User: The target is a thioesterase domain-containing protein from Alphaproteobacteria.

Target sequence: MDNKKTNTDFLDNGYSIPYPEDPFEMNSGPFYVGEGNNGETIVSLEVTRTQCNSGLVAHGGLLMTLADLAVCHEAIKNLENVRALTVSLTANFLKPADEGTLLKAFPKINHRTKRTAFMEAYILADEEKVFTCTSVIRLISSA

Starting minibinder: GLTEADKQIMRRLYQQNPPIFSTVFAADPDYGSLSDEAALEAVINEETEELDDAIDDIIDAVFDRYYFGQ

The predicted pose of the binder on its target:
């Protein structure tokens, strides 16, 4: 697969690919994790043609994958030897996002127990909210 | 504690699979004498860490039932 200039632009600006061994995320993305000005997690990409539905707007499945990555990463980023597995993700698709749009997902932990994280996230397309979700994540220790 | 949105997720999970929750509640000395609906509400409205274990047991049970992929 040919890497695009967008991949280089994210990496040069402090973003990274969080799980390069994940075949679904690499095939459907890639997605780039960075930090905002206040240290908040942001997961980003620029929408490509292959990530769109027939109407040439970001596929609902792309938005779901972006959100799932964002909440799972946020749930475990400060934990060692822990995997995140999604139990529930409930989404609202508020507005379309056109091909070429910069998407930014912002996850948040609402509550964490020993083995569970209750998460939410929203996605901005260029500054406009296009998606919200809530999610429940199971936290699995490597044993 | 859980947000109201998170509580609604737990209520929806219950509605989709009441026997999973019933099994968890019946095995717990704190909830086994309550109706399932009362046990659910007690768990999701509790703000102390003592009840986080009930949440974890429920989520573990739900995950075993619905997760098959990876």
């Amino acid at each position: 697969m040919d890497n695009k200039k967008t991949n280089t632009d994210f990496l040069d600006n402090g973003y990274s690919i969080p799980y390069p061994e994940d075949p679904f995320e690499m095939n459907s993305g890639p997605f780039y994790v960075g930090e905002g000005n206040n240290g908040e997690t942001i997961v980003s990409l620029e929408v490509t043609r292959t990530q769109c539905n027939s109407g040439l707007v970001a596929h609902g499945g792309l938005l779901m994958t972006l959100a799932d990555l964002a909440v799972c990463h946020e749930a475990i980023k400060n934990l060692e030897n822990v995997r995140a597995l999604t139990v529930s993700l409930t989404a609202n698709f508020l507005k379309p996002a056109d091909e070429g749009t910069l998407l930014k997902a912002f996850p948040k932990i609402n509550h964490r127990t020993k083995r569970t994280a209750f998460m939410e996230a929203y996605i901005l397309a260029d500054e406009e909210k296009v998606f919200t979700c809530t999610s429940v994540i199971r936290l699995i220790s490597s044993a | 504690g859980l947000t109201e949105a998170d509580k609604q997720i737990m209520r929806r999970l219950y509605q989709q699979n009441p026997p999973i929750f019933s099994t968890v509640f019946a095995a717990d000395p704190d909830y086994g004498s309550l109706s399932d609906e009362a046990a659910l509400e007690a768990v999701i409205n509790e703000e102390t860490e003592e009840l986080d274990d009930a949440i974890d047991d429920i989520i573990d049970a739900v995950f075993d039932r619905y997760y098959f992929g990876q």

All structures and effects on binding are computed by a model, not measured.

The first step swaps binder Asp56 to Tyr. What happens?

Reply: Asp56 hydrogen-bonds to target Thr113, Thr116 and the backbone of Arg115. The swap is predicted to destabilize the complex greatly, so the starting design remains the parent, the best so far. No reliable pose emerges; the ring probably cannot reproduce aspartate's polar contacts.

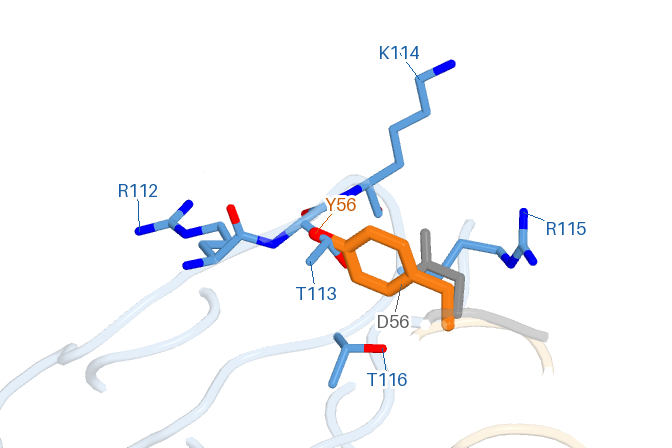
Asp56 to Tyr, overlaid on the parent's pose near target Arg112 through Thr116, with the old side chain gray, the new one orange and target residues blue. Here and below, any dashes link polar atoms that lie close in one sampled model; the text counts only contacts that most of the models share.

User: What about binder Tyr66 to Gln?

Reply: Tyr66, in helix 4, has no consistent target contact. The modelled interface improves, and this variant becomes the parent. Gln66 hydrogen-bonds to the backbone of target Val87, suggesting that a flexible amide suits this strand.

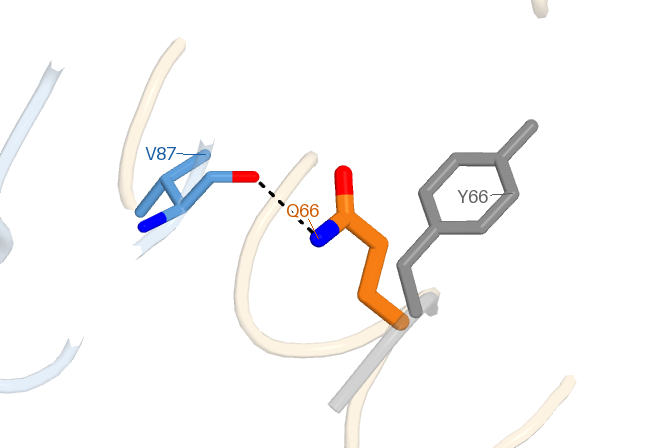
Tyr66 to Gln, beside target Val87.

User: And binder Phe68 to Arg?

Reply: Phe68, also in helix 4, lacks a lasting partner on the target. The predicted effect is neutral, and the parent stays. Arginine finds no partner either, which may explain the indifference.

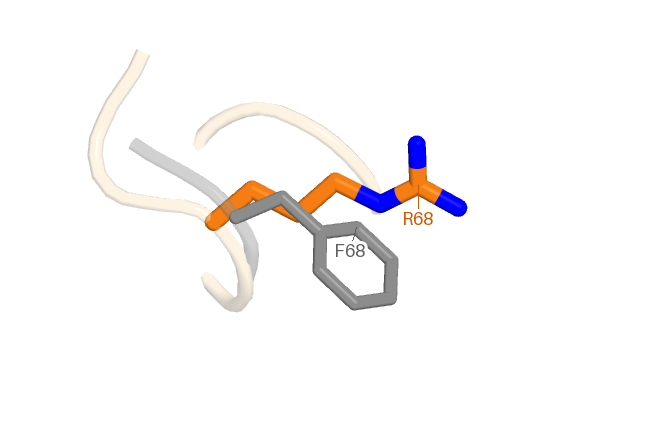
Phe68 to Arg, with no target residue near enough to draw.

User: How does binder Leu13 to Ser fare?

Reply: Leu13, in helix 1, only grazes target Ser88. The variant scores far below the parent and cannot be placed with confidence. So faint a contact hardly explains this; leucine may support the binder's own fold.

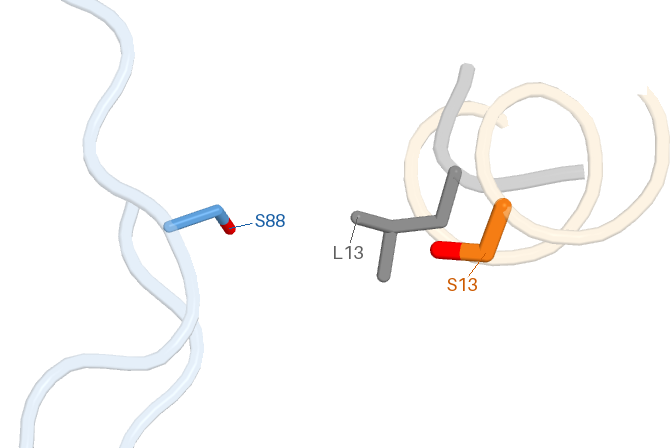
Leu13 to Ser, near target Ser88.

User: What if the swap is binder Asp56 to Ala?

Reply: From helix 4, Asp56 bonds to the target's Thr113 to Thr116 stretch. The predicted effect is strongly negative, with no dependable pose. Alanine is small, so lost polar contacts are a likelier cause than crowding.

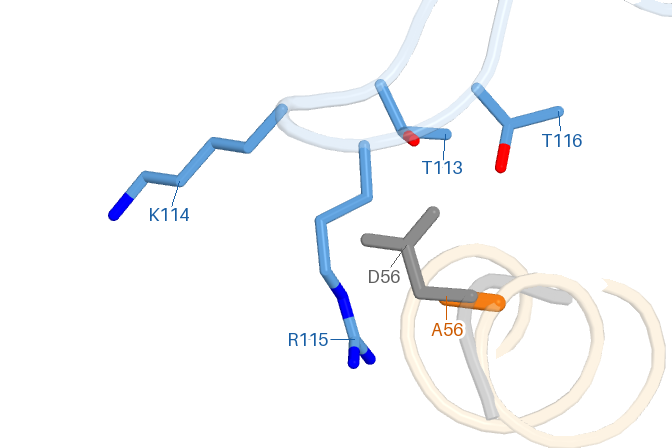
Asp56 to Ala, facing target Thr113 through Thr116.

User: What does binder Ile59 to His do?

Reply: Ile59, in helix 4, rests against target Thr116 and Val136. The modelled interface deteriorates sharply, leaving the binder's placement uncertain. A polar ring probably fits these strands less well than a branched hydrocarbon.

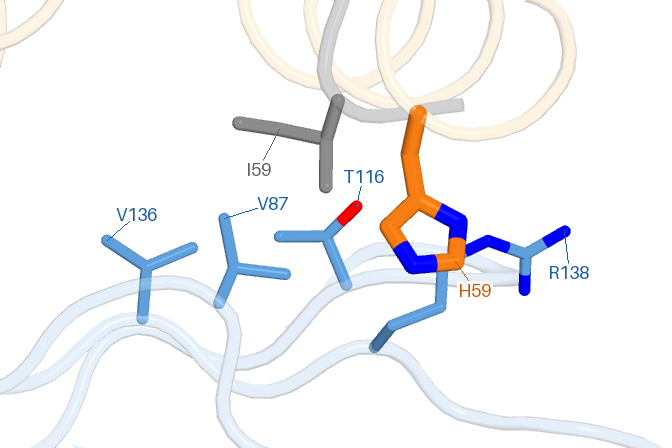
Ile59 to His, overlaid on the parent's pose near target Val87, Thr116, Val136 and Arg138.

User: And binder Leu51 to Ala?

Reply: Leu51, in helix 4, just brushes target His111. The swap is predicted to stabilize the complex greatly and is carried forward. Ala51 has no persistent target contact, but binder Glu49 and Asp53 gain salt bridges to target Lys114, and binder Asp56 bonds to that lysine's backbone. Binder Ile9, Ile55 and Ile59 lose some packing. Less bulk may let the helix settle toward the target's loop.

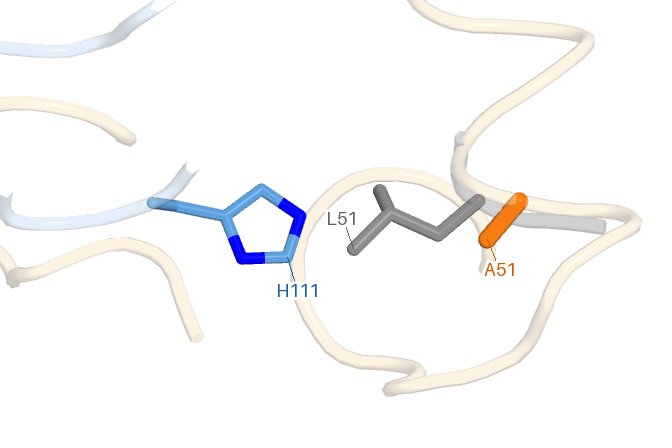
Leu51 to Ala, near target His111.

User: The next step is binder Asp6 to Asn. Does it matter?

Reply: Asp6, in helix 1, hydrogen-bonds to target Asn110 and lies against target Phe118. The variant scores level with the parent and is not kept. Asn6 preserves those contacts, so the charge seems dispensable.

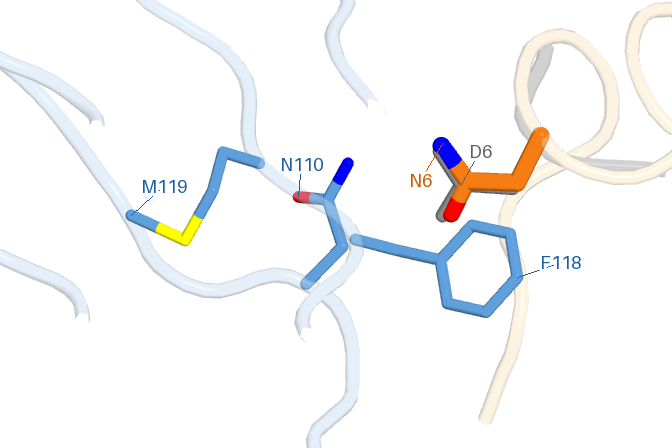
Asp6 to Asn, beside target Asn110, Phe118 and Met119.

User: How about binder Ala5 to Gly?

Reply: Ala5, in helix 1, scarcely reaches target Thr134. The prediction hardly moves, and the parent stands. Glycine gives up that touch, which apparently contributes little.

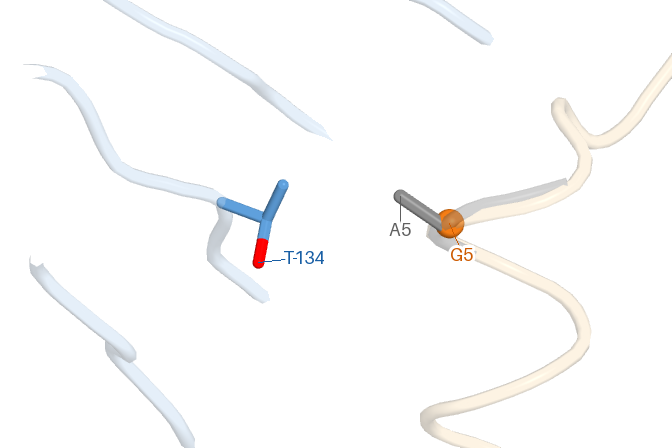
Ala5 to Gly, near target Thr134.

User: What comes of binder Asp56 to Gln?

Reply: Asp56 now bonds to target Thr113, Thr116 and the backbone from Lys114 to Thr116. The predicted effect is negative. Glutamine retains much of this network but loses Thr116, and binder Asp53 loses its bridge to target Lys114. A longer, neutral side chain seems only a partial substitute.

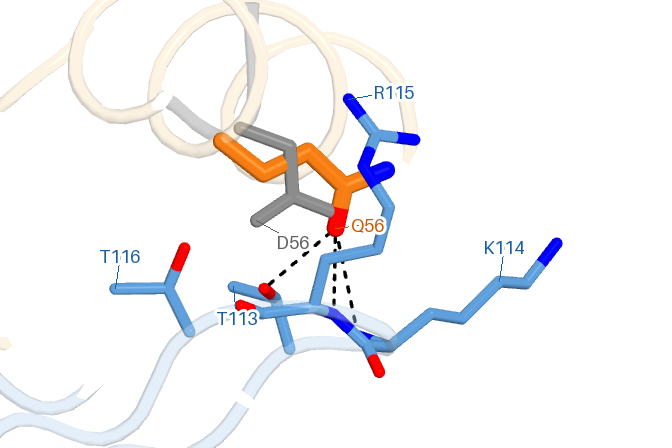
Asp56 to Gln, facing target Thr113 through Thr116.

User: And binder Asp56 to Tyr, on this parent?

Reply: Asp56 holds the same target threonines and backbone. The variant scores far below the parent. Again no trustworthy pose appears, suggesting that the swaps adopted since do nothing to accommodate the ring.

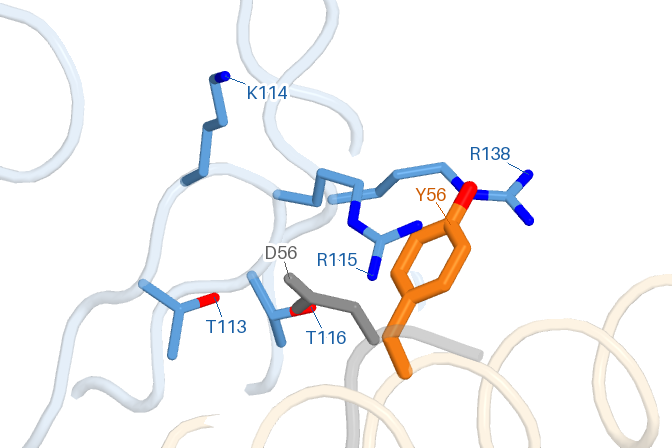
Asp56 to Tyr, near target Thr113 through Thr116 and Arg138.

User: What happens with binder Ile9 to Asp?

Reply: Ile9, in helix 1, sits against target Val136. The predicted effect is positive, making this the new parent. Asp9 hydrogen-bonds to target Thr90 and Thr134, while binder Arg12 also bonds to Thr90 and binder Ile55 regains contact with target Thr116. The threonine hydroxyls on these strands probably reward a polar partner.

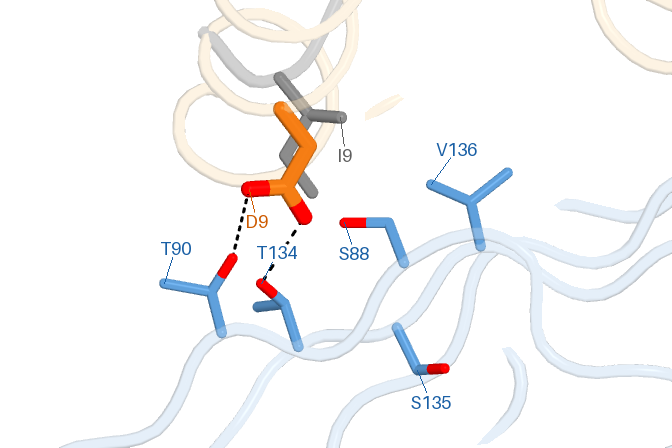
Ile9 to Asp, near target Thr90, Thr134 and Val136.

User: How does binder Asp56 to Phe compare?

Reply: Asp56 still bonds along target Thr113 to Thr116. The modelled interface deteriorates greatly. Phe56 merely leans on target Arg115, and the salt bridges to target Lys114 vanish. The likely cause is a ring unable to accept the loop's hydrogen bonds.

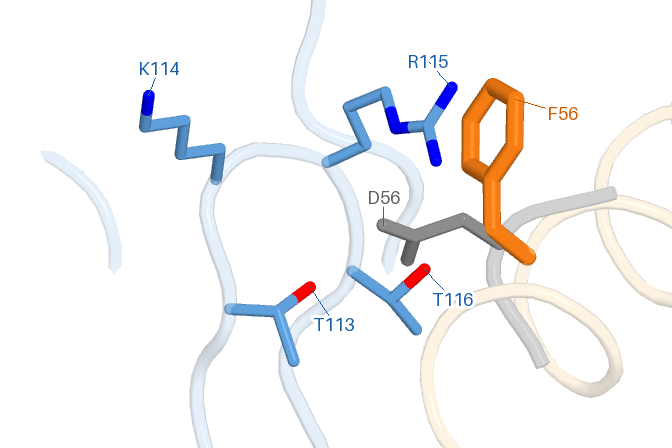
Asp56 to Phe, facing target Thr113 through Thr116.

User: And binder Asp6 to Asn, with Asp9 now nearby?

Reply: Asp6 contacts target Asn110 and Phe118. The predicted effect is negligible, so aspartate stays. Asn6 still reaches both and adds a bond to the backbone of target Met119, without evident benefit.

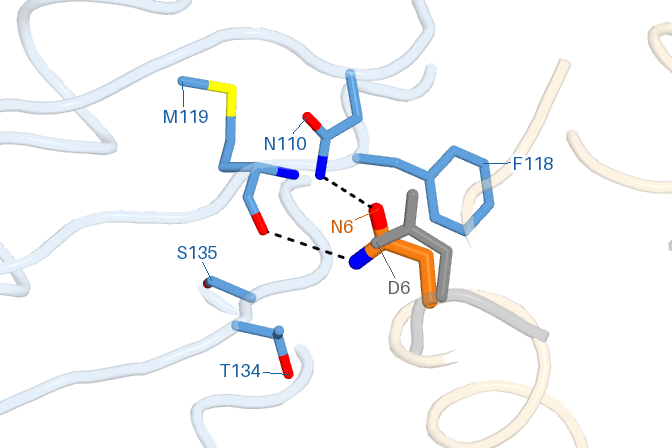
Asp6 to Asn, near target Asn110, Phe118, Met119 and Thr134.

User: What about binder Glu49 to Phe?

Reply: Glu49, in helix 4, forms a salt bridge with target Lys114. The variant scores about the same as the parent and is set aside. Phe49 has no stable target contact, and binder Asp53 also lets go of Lys114, so these bridges probably add little.

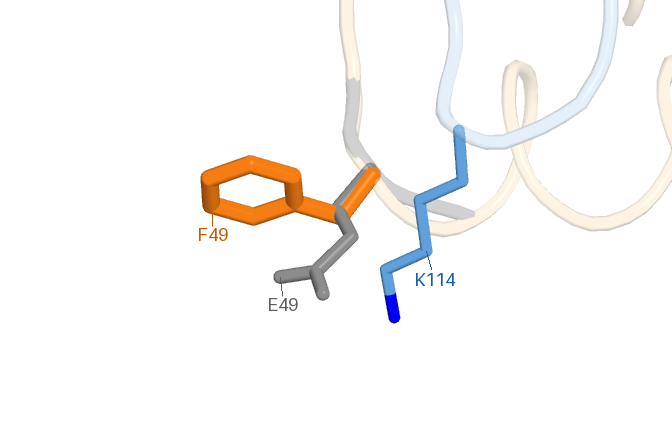
Glu49 to Phe, near target Lys114.

User: What follows from binder Asp60 to Tyr?

Reply: Asp60, in helix 4, forms salt bridges with target Arg115 and Arg138. The swap is predicted to destabilize the complex. Tyrosine lies against both arginines, but packing apparently cannot replace the negative charge.

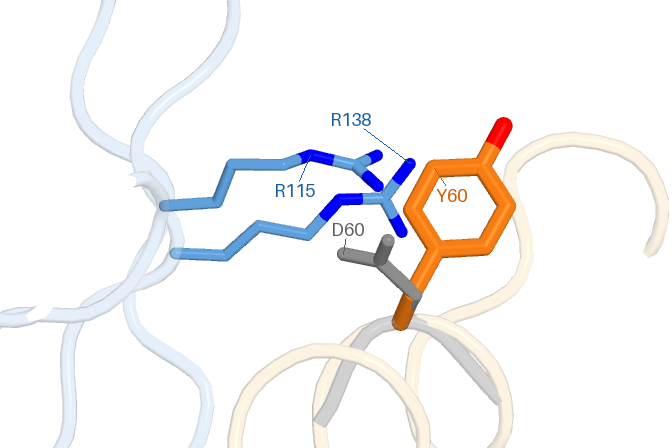
Asp60 to Tyr, beside target Arg115 and Arg138.

User: And binder Asp56 to Gln, on the current parent?

Reply: Asp56 engages target Thr113, Thr116 and the neighboring backbone. This time the predicted effect is strongly negative. Gln56 bonds to the loop but again misses Thr116, and binder Glu49 and Asp53 both lose target Lys114. Aspartate's short reach and charge probably matter together.

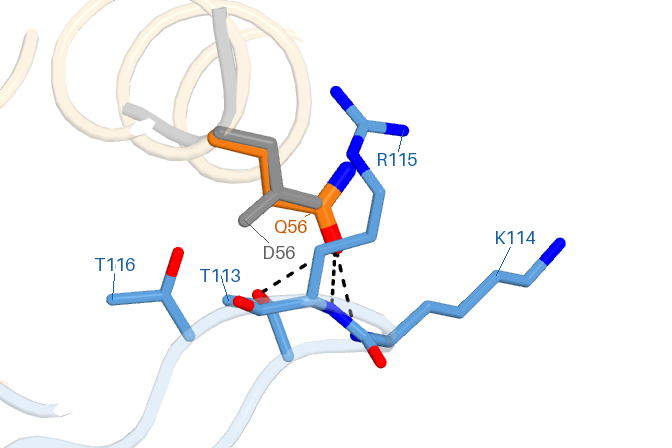
Asp56 to Gln, beside target Thr113 through Thr116.

User: Which design comes out best, and what does this target want?

Reply: The best combines Tyr66 to Gln, Leu51 to Ala and Ile9 to Asp, and scores far above the start.

Its sequence: GLTEADKQDMRRLYQQNPPIFSTVFAADPDYGSLSDEAALEAVINEETEEADDAIDDIIDAVFDRQYFGQ

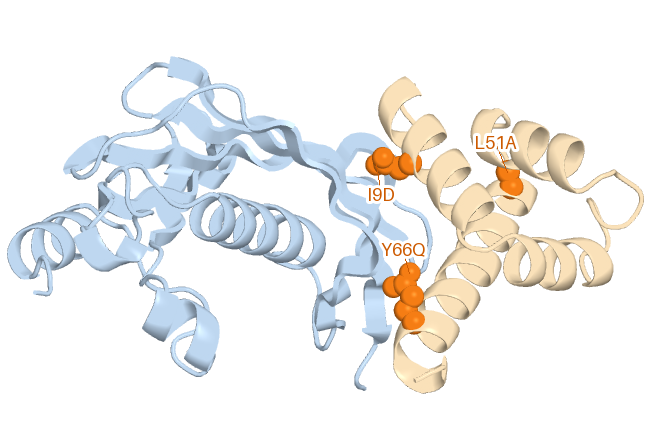
The whole final complex, with the target pale blue, the binder pale orange and side chains that differ from the start as orange spheres.

The predictions favor an acidic face on binder helix 4. Its clearest requirement is Asp56, bonding along target Thr113 to Thr116; Ala, Gln, Phe and Tyr all score below it. Binder position 60 likewise favors aspartate over tyrosine beside target Arg115 and Arg138.

They also favor keeping binder Ile59 and Leu13 hydrophobic, the former against target Thr116 and Val136, the latter now against target Val87. Binder Leu2, Met10 and Ile55 cover target Phe118, and binder Phe63 meets target Leu85 and Val87, though no step tests those positions.

Elsewhere on the binder, they prefer Asp9 facing target Thr90 and Thr134, a small alanine at 51, and glutamine at 66, although its backbone bond is not among the final design's contacts. Position 6 accepts Asp or Asn, and positions 5, 49 and 68 tolerate the swaps tried. The changes they disfavor are replacing Asp56, trading Asp60's charge for a ring, and putting polar side chains at 13 or 59.